The target is a KH-like RNA-binding domain-containing protein from Lagomorpha.

Target sequence: AMAMSTLSQQPWWMVPENFDTPMVVYLEEEQEEQIFGHNDAHLRCIEVHSQTLIQLESWFTARGQTRVTIVGPPRARQWLMDMICSVGSPDSCIRTRGRKMLQRVQSRPLTEDDLAVPCRVRPDTSC

Starting minibinder: PPLSAASLSPREEEELVEDLRAYFPGMSEEEARRLVEELLRVPGGAEILVIIRYKRIKRERAAQQ

Co-folded model of the target and the binder:
């Protein structure tokens, strides 16, 4: 009989490489509260739904910025980084996408489809 | 080399194991001990353990209010 493959579906924390390359981003205090809620109320939900570990270190820099450290699978880390950067974007279309990503991760676990396909912006032109 | 926290007490190790198990549902005690050991051996791993300790302490402070 063919050997059963060891499951590629291990819990994410069983894959040592997921700990090697944390992503770091710095947020203003207002952005931290917008994304993670007052007193980080939404942090655990976001971690569980994205299968990551997220550290928030408020007032980390002399300018009062919060250092955000994201540990987890590469696709999950990138998805979160895209969400965070999109929420803070000066572009209203990108910002709206970012807020939708934030709502999605807060309401339900991310799926493989979520992680594989970035949000598309439809062309808004029609002749 | 010996664990980077050569002064790491058995009590401290148990606390790290408990923090890992609280953050990663379904992790067995043996899996948690192995992850602690693995992280202590790799570059950057001790920093991740510190992050997990910090989160446990912060959670305990919130629960005591």
């Amino acid at each position: 009989a063919m050997a059963m493959s060891t499951l590629s579906q291990q819990p994410w924390w069983m894959v040592p490489e997921n700990f090697d390359t944390p992503m770091v981003v710095y947020l203003e205090e207002e952005q931290e509260e917008q994304i993670f809620g007052h007193n980080d109320a939404h942090l655990r939900c976001i971690e569980v739904h994205s299968q990551t570990l997220i550290q928030l270190e408020s007032w980390f820099t002399a300018r009062g910025q919060t250092r955000v450290t994201i540990v987890g699978p590469p696709r999950a880390r990138q998805w979160l980084m895209d969400m965070i950067c999109s929420v803070g974007s000066p572009d209203s279309c990108i910002r709206t996408r970012g807020r939708k990503m934030l709502q999605r991760v807060q309401s339900r676990p991310l799926t493989e489809d979520d992680l594989a396909v970035p949000c598309r912006v439809r062309p808004d032109t029609s002749c | 080399p010996p664990l980077s926290a050569a002064s790491l007490s058995p009590r401290e190790e148990e606390e790290l194991v408990e923090d890992l198990r609280a953050y990663f549902p379904g992790m067995s005690e043996e899996e948690a001990r192995r992850l602690v050991e693995e992280l202590l051996r790799v570059p950057g791993g001790a920093e991740i353990l510190v992050i997990i300790r910090y989160k446990r302490i912060k959670r305990e402070r919130a629960a005591q209010q």

All structures and binding effects described here are predicted by computation, not measured in a laboratory.

## Design 1

Q: What does G44S do in the binder's third helix?

A: It is predicted to boost binding. Gly44 has no steady contact, whereas serine rests against target Pro22, and binder Ile48 also reaches target Val71. The small side chain probably fills spare room. This design becomes the parent, the best so far, on which further mutations are made.

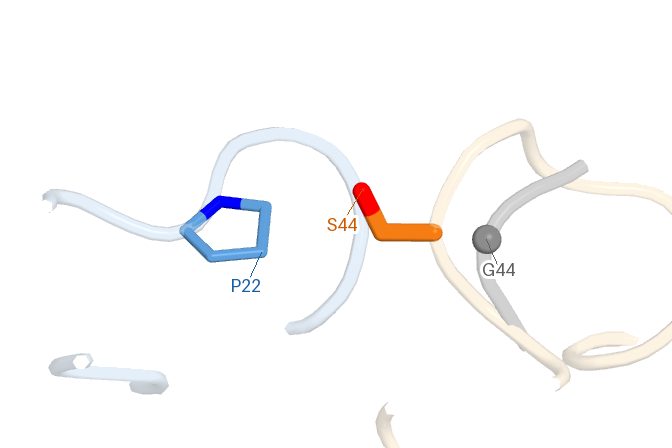
G44S beside target Pro22, with the old side chain gray, the new one orange and target residues blue. In every panel, a dashed line is a polar contact in that particular model; the text follows the consensus of the predictions, so the two can differ.

## Design 2

Q: What about Y23F in the first helix, with E31D in the second?

A: Predicted affinity rises, and both are kept. Phe23 gives up tyrosine's hydrogen bond to target Glu47 but still lies against target Leu53. Asp31 touches target Met14, as glutamate did. These contacts don't explain the gain, and neither mutation can be credited alone.

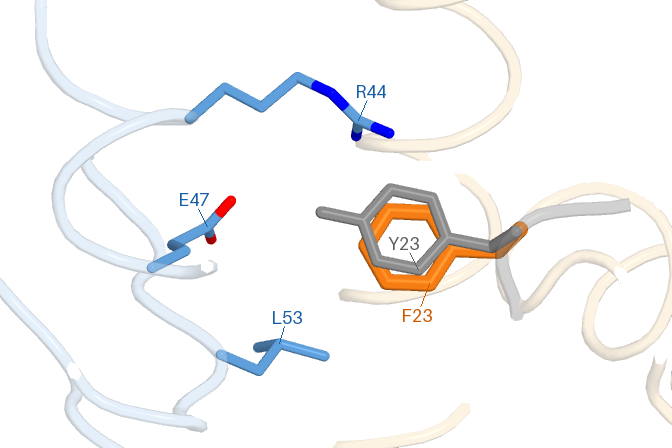
Y23F with target Arg44, Glu47 and Leu53.

## Design 3

Q: How does I48V fare in the third helix?

A: Predicted binding is essentially unchanged, so the parent stays. The shorter valine keeps target Phe19 but loses Val71, while binder Ile51 picks up target Thr69, perhaps compensating.

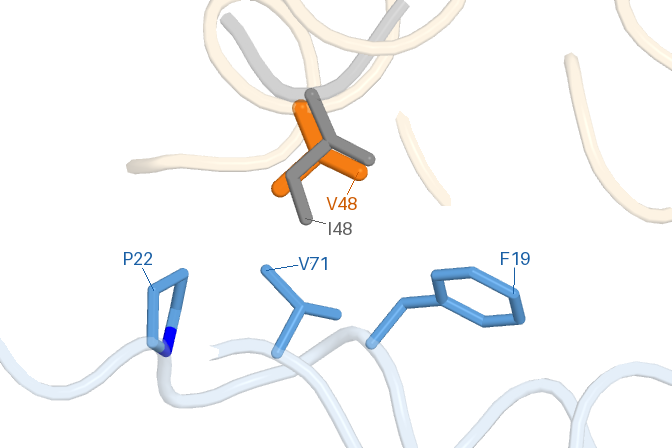
I48V with target Phe19, Pro22 and Val71.

## Design 4

Q: And I48L?

A: The modelled interaction gets much weaker, with no reliable pose, and Ile48 stays. Isoleucine and valine both branch next to the backbone, while leucine branches farther out, a shape that may fit poorly by target Phe19 and Val71.

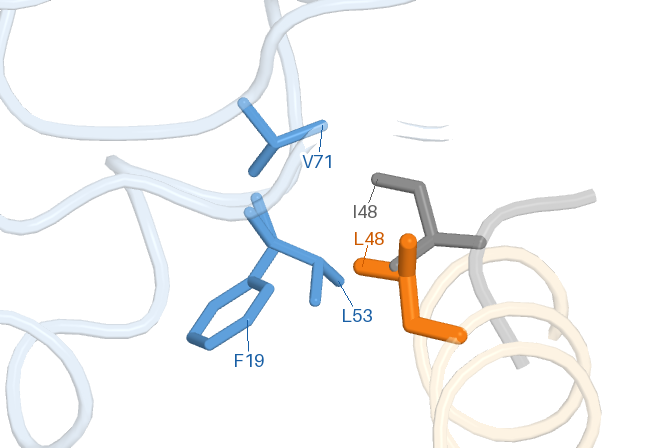
I48L with target Phe19, Leu53 and Val71.

## Design 5

Q: What follows from F24H and M27V, in the loop after the first helix?

A: Predicted affinity falls sharply, and the pair is dropped. In the parent, Phe24 lies against target Trp12 and Trp13, and Met27 against Trp13. A more polar ring and a shorter side chain may cover these tryptophans poorly, though the new pose is too uncertain to tell.

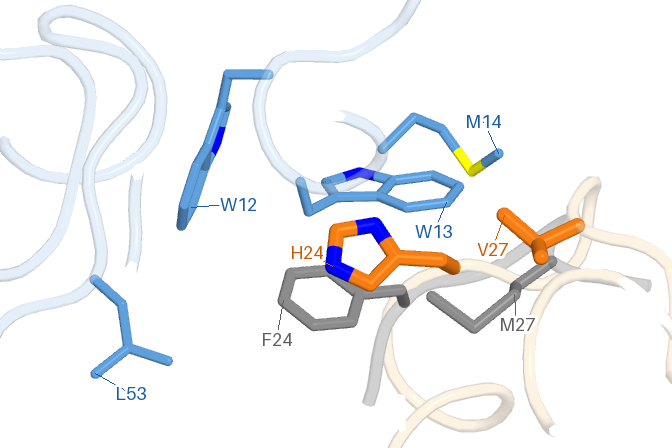
F24H and M27V laid onto the parent's pose, with target Trp12, Trp13, Met14 and Leu53.

## Design 6

Q: What happens with I48E?

A: It is predicted to diminish binding greatly and is discarded. No dependable pose emerges, plausibly because a charge is costly to bury where isoleucine meets the nonpolar Phe19 and Val71 of the target.

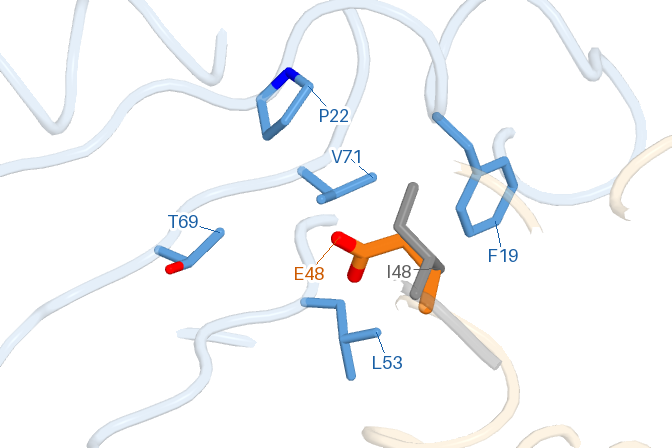
I48E with target Phe19, Pro22, Leu53, Thr69 and Val71.

## Design 7

Q: What does I52L do in the third helix?

A: Predicted binding is greatly improved, making this the parent. Either side chain contacts target Leu53, but binder Phe23 now also settles against target Arg44 and Glu47, with a backbone hydrogen bond to Arg44. Binder Asp31 loses target Met14. Leucine's shape may let the first helix seat more closely.

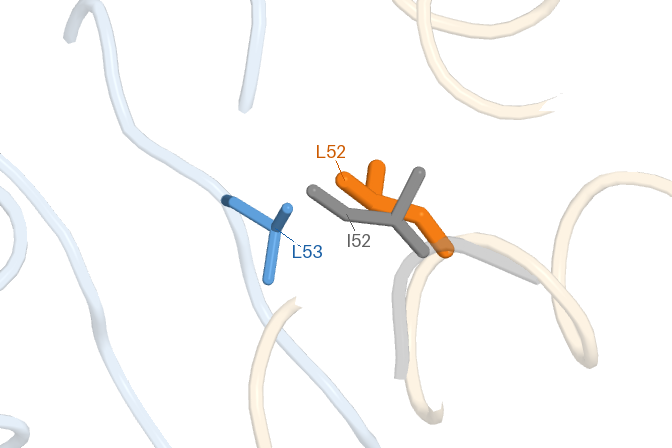
I52L with target Leu53.

## Design 8

Q: How about Y54R, farther along that helix?

A: The modelled interaction gets stronger, and the mutation is carried forward. Tyrosine only grazes target Gln55. The long, positive arginine hydrogen-bonds to it and forms a salt bridge with target Glu57, the likely source of the gain.

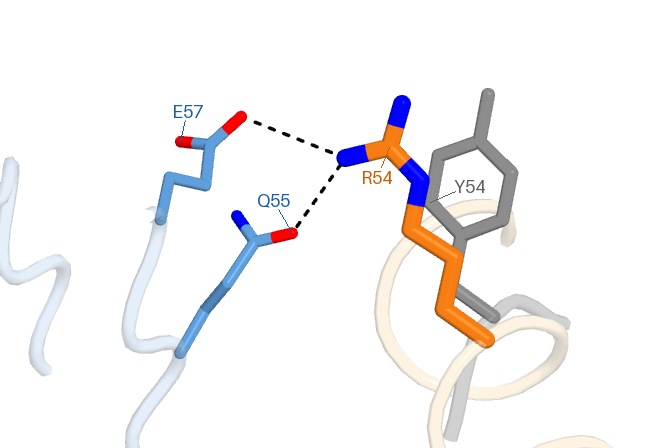
Y54R with target Gln55 and Glu57.

## Design 9

Q: What comes of combining L39F, S44V and L52I?

A: Predicted affinity drops steeply, no trustworthy pose is found, and the parent stands. The second helix's Leu39 meets target Phe19, and Ser44 meets target Pro22, so bulkier replacements may crowd them. L52I also undoes an earlier gain, but the effects cannot be separated.

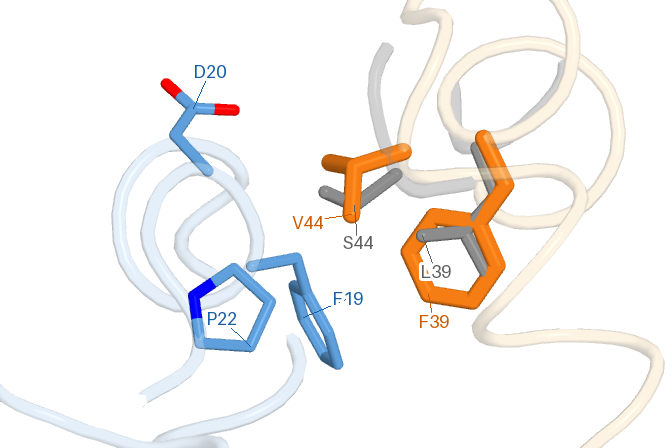
S44V and L39F with target Phe19, Asp20 and Pro22.

## Design 10

Q: What do E47W, I51D and K55Y do to the third helix?

A: Predicted binding is greatly reduced, the pose is uncertain, and none is kept. In the parent, binder Glu47 pairs with target Arg67, and Ile51 lies on target Leu53 and Gln55. Lys55 forms a salt bridge with target Glu47, touches Leu53 and hydrogen-bonds to the backbone of Ile54. Removing these charge pairs and placing an acid by Leu53 could each be costly.

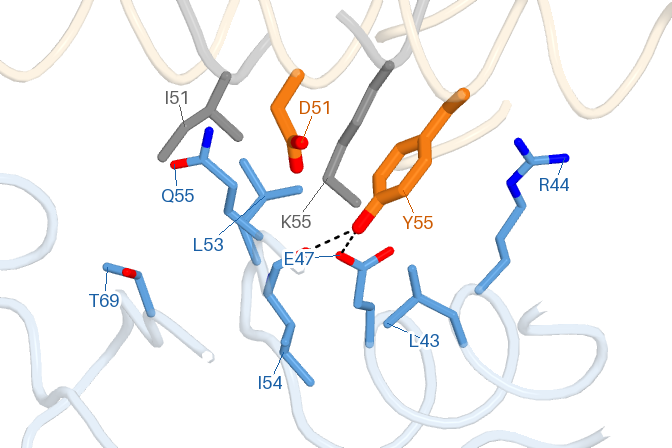
K55Y and I51D with target Leu43, Arg44, Glu47, Leu53, Ile54, Gln55 and Thr69.

## Design 11

Q: What is the effect of V36I, V42I and E47Q?

A: Together they are predicted to boost binding, giving a new parent. Position 36, in the second helix, has no steady contact either way. In the following loop, Val42 only brushes target Asp20, whereas Ile42 packs against target Phe19. Binder Ser44 gains a hydrogen bond to that residue's backbone.

Binder Gln47 loses the salt bridge to target Arg67, and Arg54 its hydrogen bond to target Gln55. Better coverage of Phe19 may outweigh these losses, though no mutation is isolated.

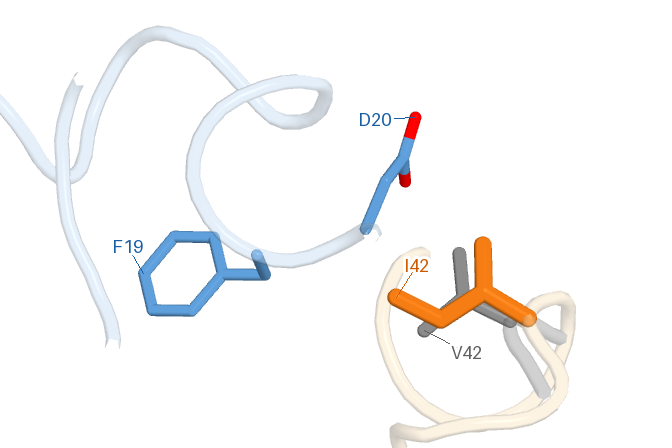
V42I with target Phe19 and Asp20.

## Design 12

Q: How do D31E, I42V and K55R fare?

A: The modelled interaction becomes far weaker, so the parent is retained. Position 31 shifts from target Trp13 to Met14, and binder positions 42 and 24 both lose target Phe19. Arg55 keeps the salt bridge and backbone hydrogen bond but trades target Leu53 for Leu43 and nears the positive Arg44. Repulsion and lost packing may both contribute.

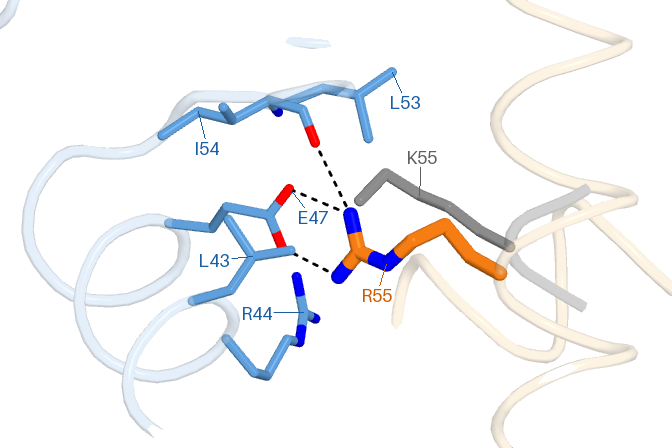
K55R with target Leu43, Arg44, Glu47, Leu53 and Ile54.

## Design 13

Q: What about M27V with I42V?

A: Predicted affinity falls, and neither is adopted. The shorter side chains only skim target Trp13 and Phe19, respectively. Binder Phe24 loses Phe19 and Ser44 loses its hydrogen bond, although Leu35 gains Trp13. This aromatic patch seems to favor longer side chains.

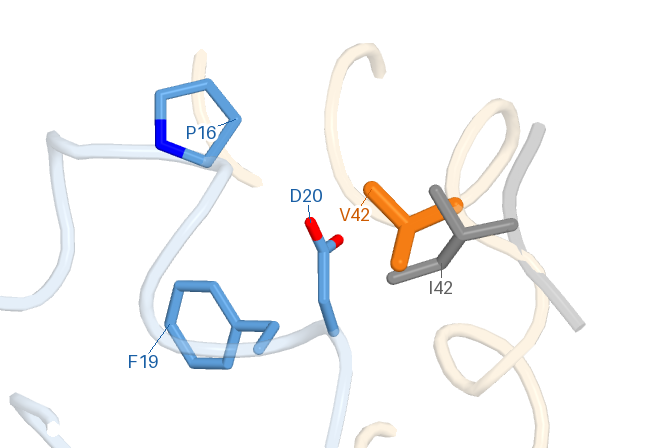
I42V with target Pro16, Phe19 and Asp20.

## Design 14

Q: What results from F23H and L39A?

A: The pair is predicted to diminish binding severely and is set aside. His23 adds a hydrogen bond to target Arg44 but leaves target Glu47, and Ala39 cannot reach target Phe19. Binder Phe24 also loses Phe19, and Glu38 loses target Pro16. The new bond apparently cannot repay the lost packing.

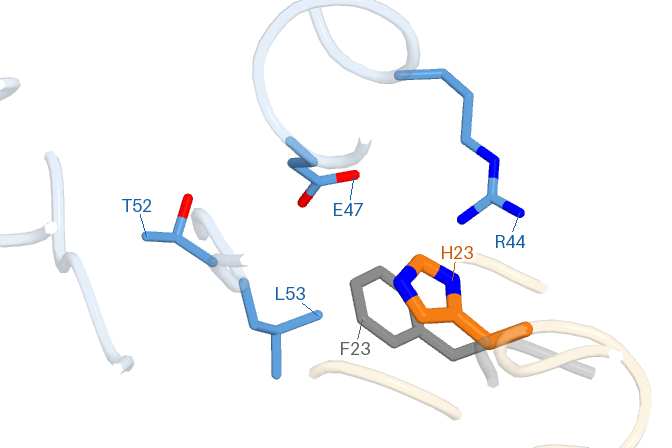
F23H with target Arg44, Glu47, Thr52 and Leu53.

## Design 15

Q: What does F24M do on its own?

A: Predicted binding is reduced, so Phe24 stays. Phenylalanine spans target Trp12, Trp13 and Phe19, while methionine holds only Trp13. A broad, nonpolar ring probably suits this aromatic cluster better than a flexible chain.

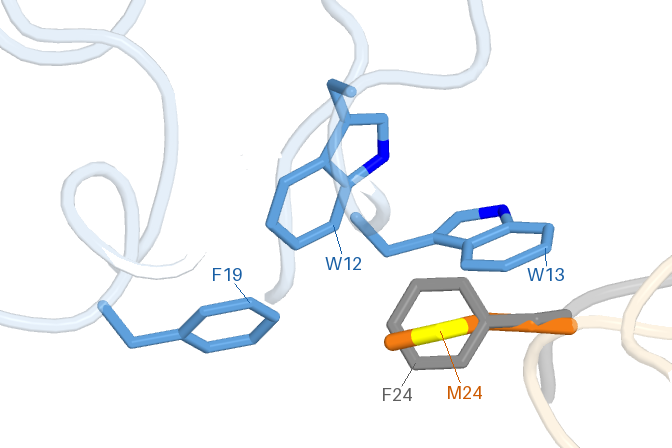
F24M with target Trp12, Trp13 and Phe19.

## Design 16

Q: And P25W, next door in the loop?

A: Predicted affinity stays about level, and the parent is kept. Proline grazes target Arg44 and tryptophan grazes target Trp13, so the added bulk appears to find little to grip.

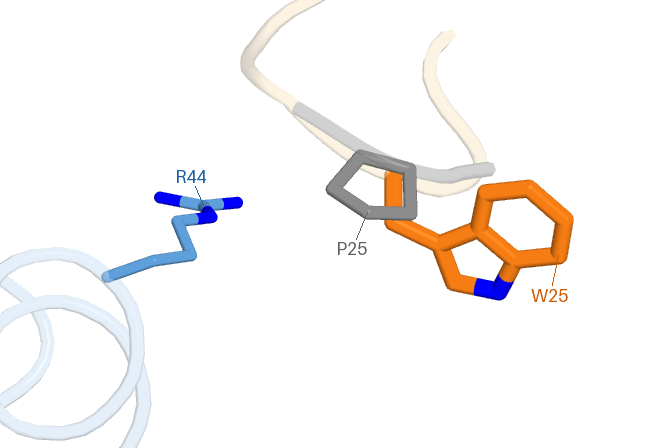
P25W with target Arg44.

## Design 17

Q: How do F23W, D31M and K58R work out?

A: The modelled interaction weakens greatly, and they are not retained. Trp23 holds target Arg44 but loses Glu47 and Leu53, perhaps because it is too large. Met31 still touches target Trp13, and binder Ile42 gains target Asp20. In the third helix, Arg58 loses lysine's salt bridge to target Asp40. The individual effects are unresolved.

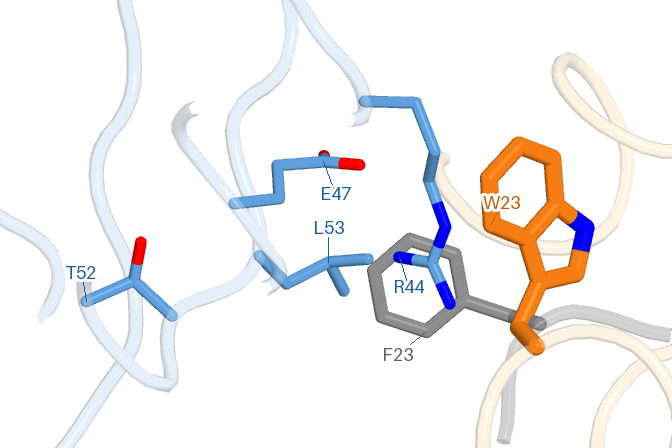
F23W with target Arg44, Glu47, Thr52 and Leu53.

## The final design

The best overall is design 11, carrying Y23F, E31D, V36I, V42I, G44S, E47Q, I52L and Y54R. Its modelled interface is confident, and its predicted binding is far better than at the start.

Final sequence: PPLSAASLSPREEEELVEDLRAFFPGMSEEDARRLIEELLRIPSGAQILVILRRKRIKRERAAQQ

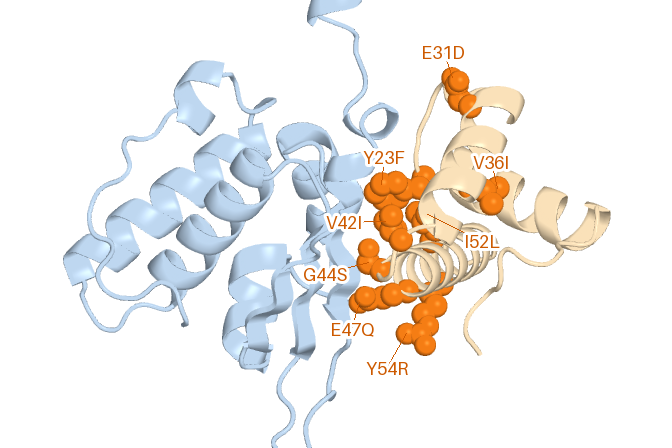
The final complex, with the target pale blue, the binder pale orange and side chains that differ from the start as orange spheres.

## What the target wants

The predictions favor close nonpolar coverage of target Trp12, Trp13 and Phe19. The binder supplies it through an aromatic Phe24 and the aliphatic Met27, Leu35, Leu39, Ile42 and Ile48, with a small Ser44 hydrogen-bonding to the backbone of target Phe19. Around target Leu53, they favor Phe23, Ile51 and especially Leu52. Positive binder side chains meet the target's acids: Arg54 with Glu57, Lys55 with Glu47 and Lys58 with Asp40.

The predictions disfavor leucine or glutamate at binder position 48, where valine is tolerated, methionine at 24 and isoleucine at 52. With less certainty, since these changes came in combinations, they argue against shortening 27, 39 or 42, placing histidine at 23 or 24 or tryptophan at 23, making 51 acidic, and replacing the lysines at 55 and 58, even with arginine.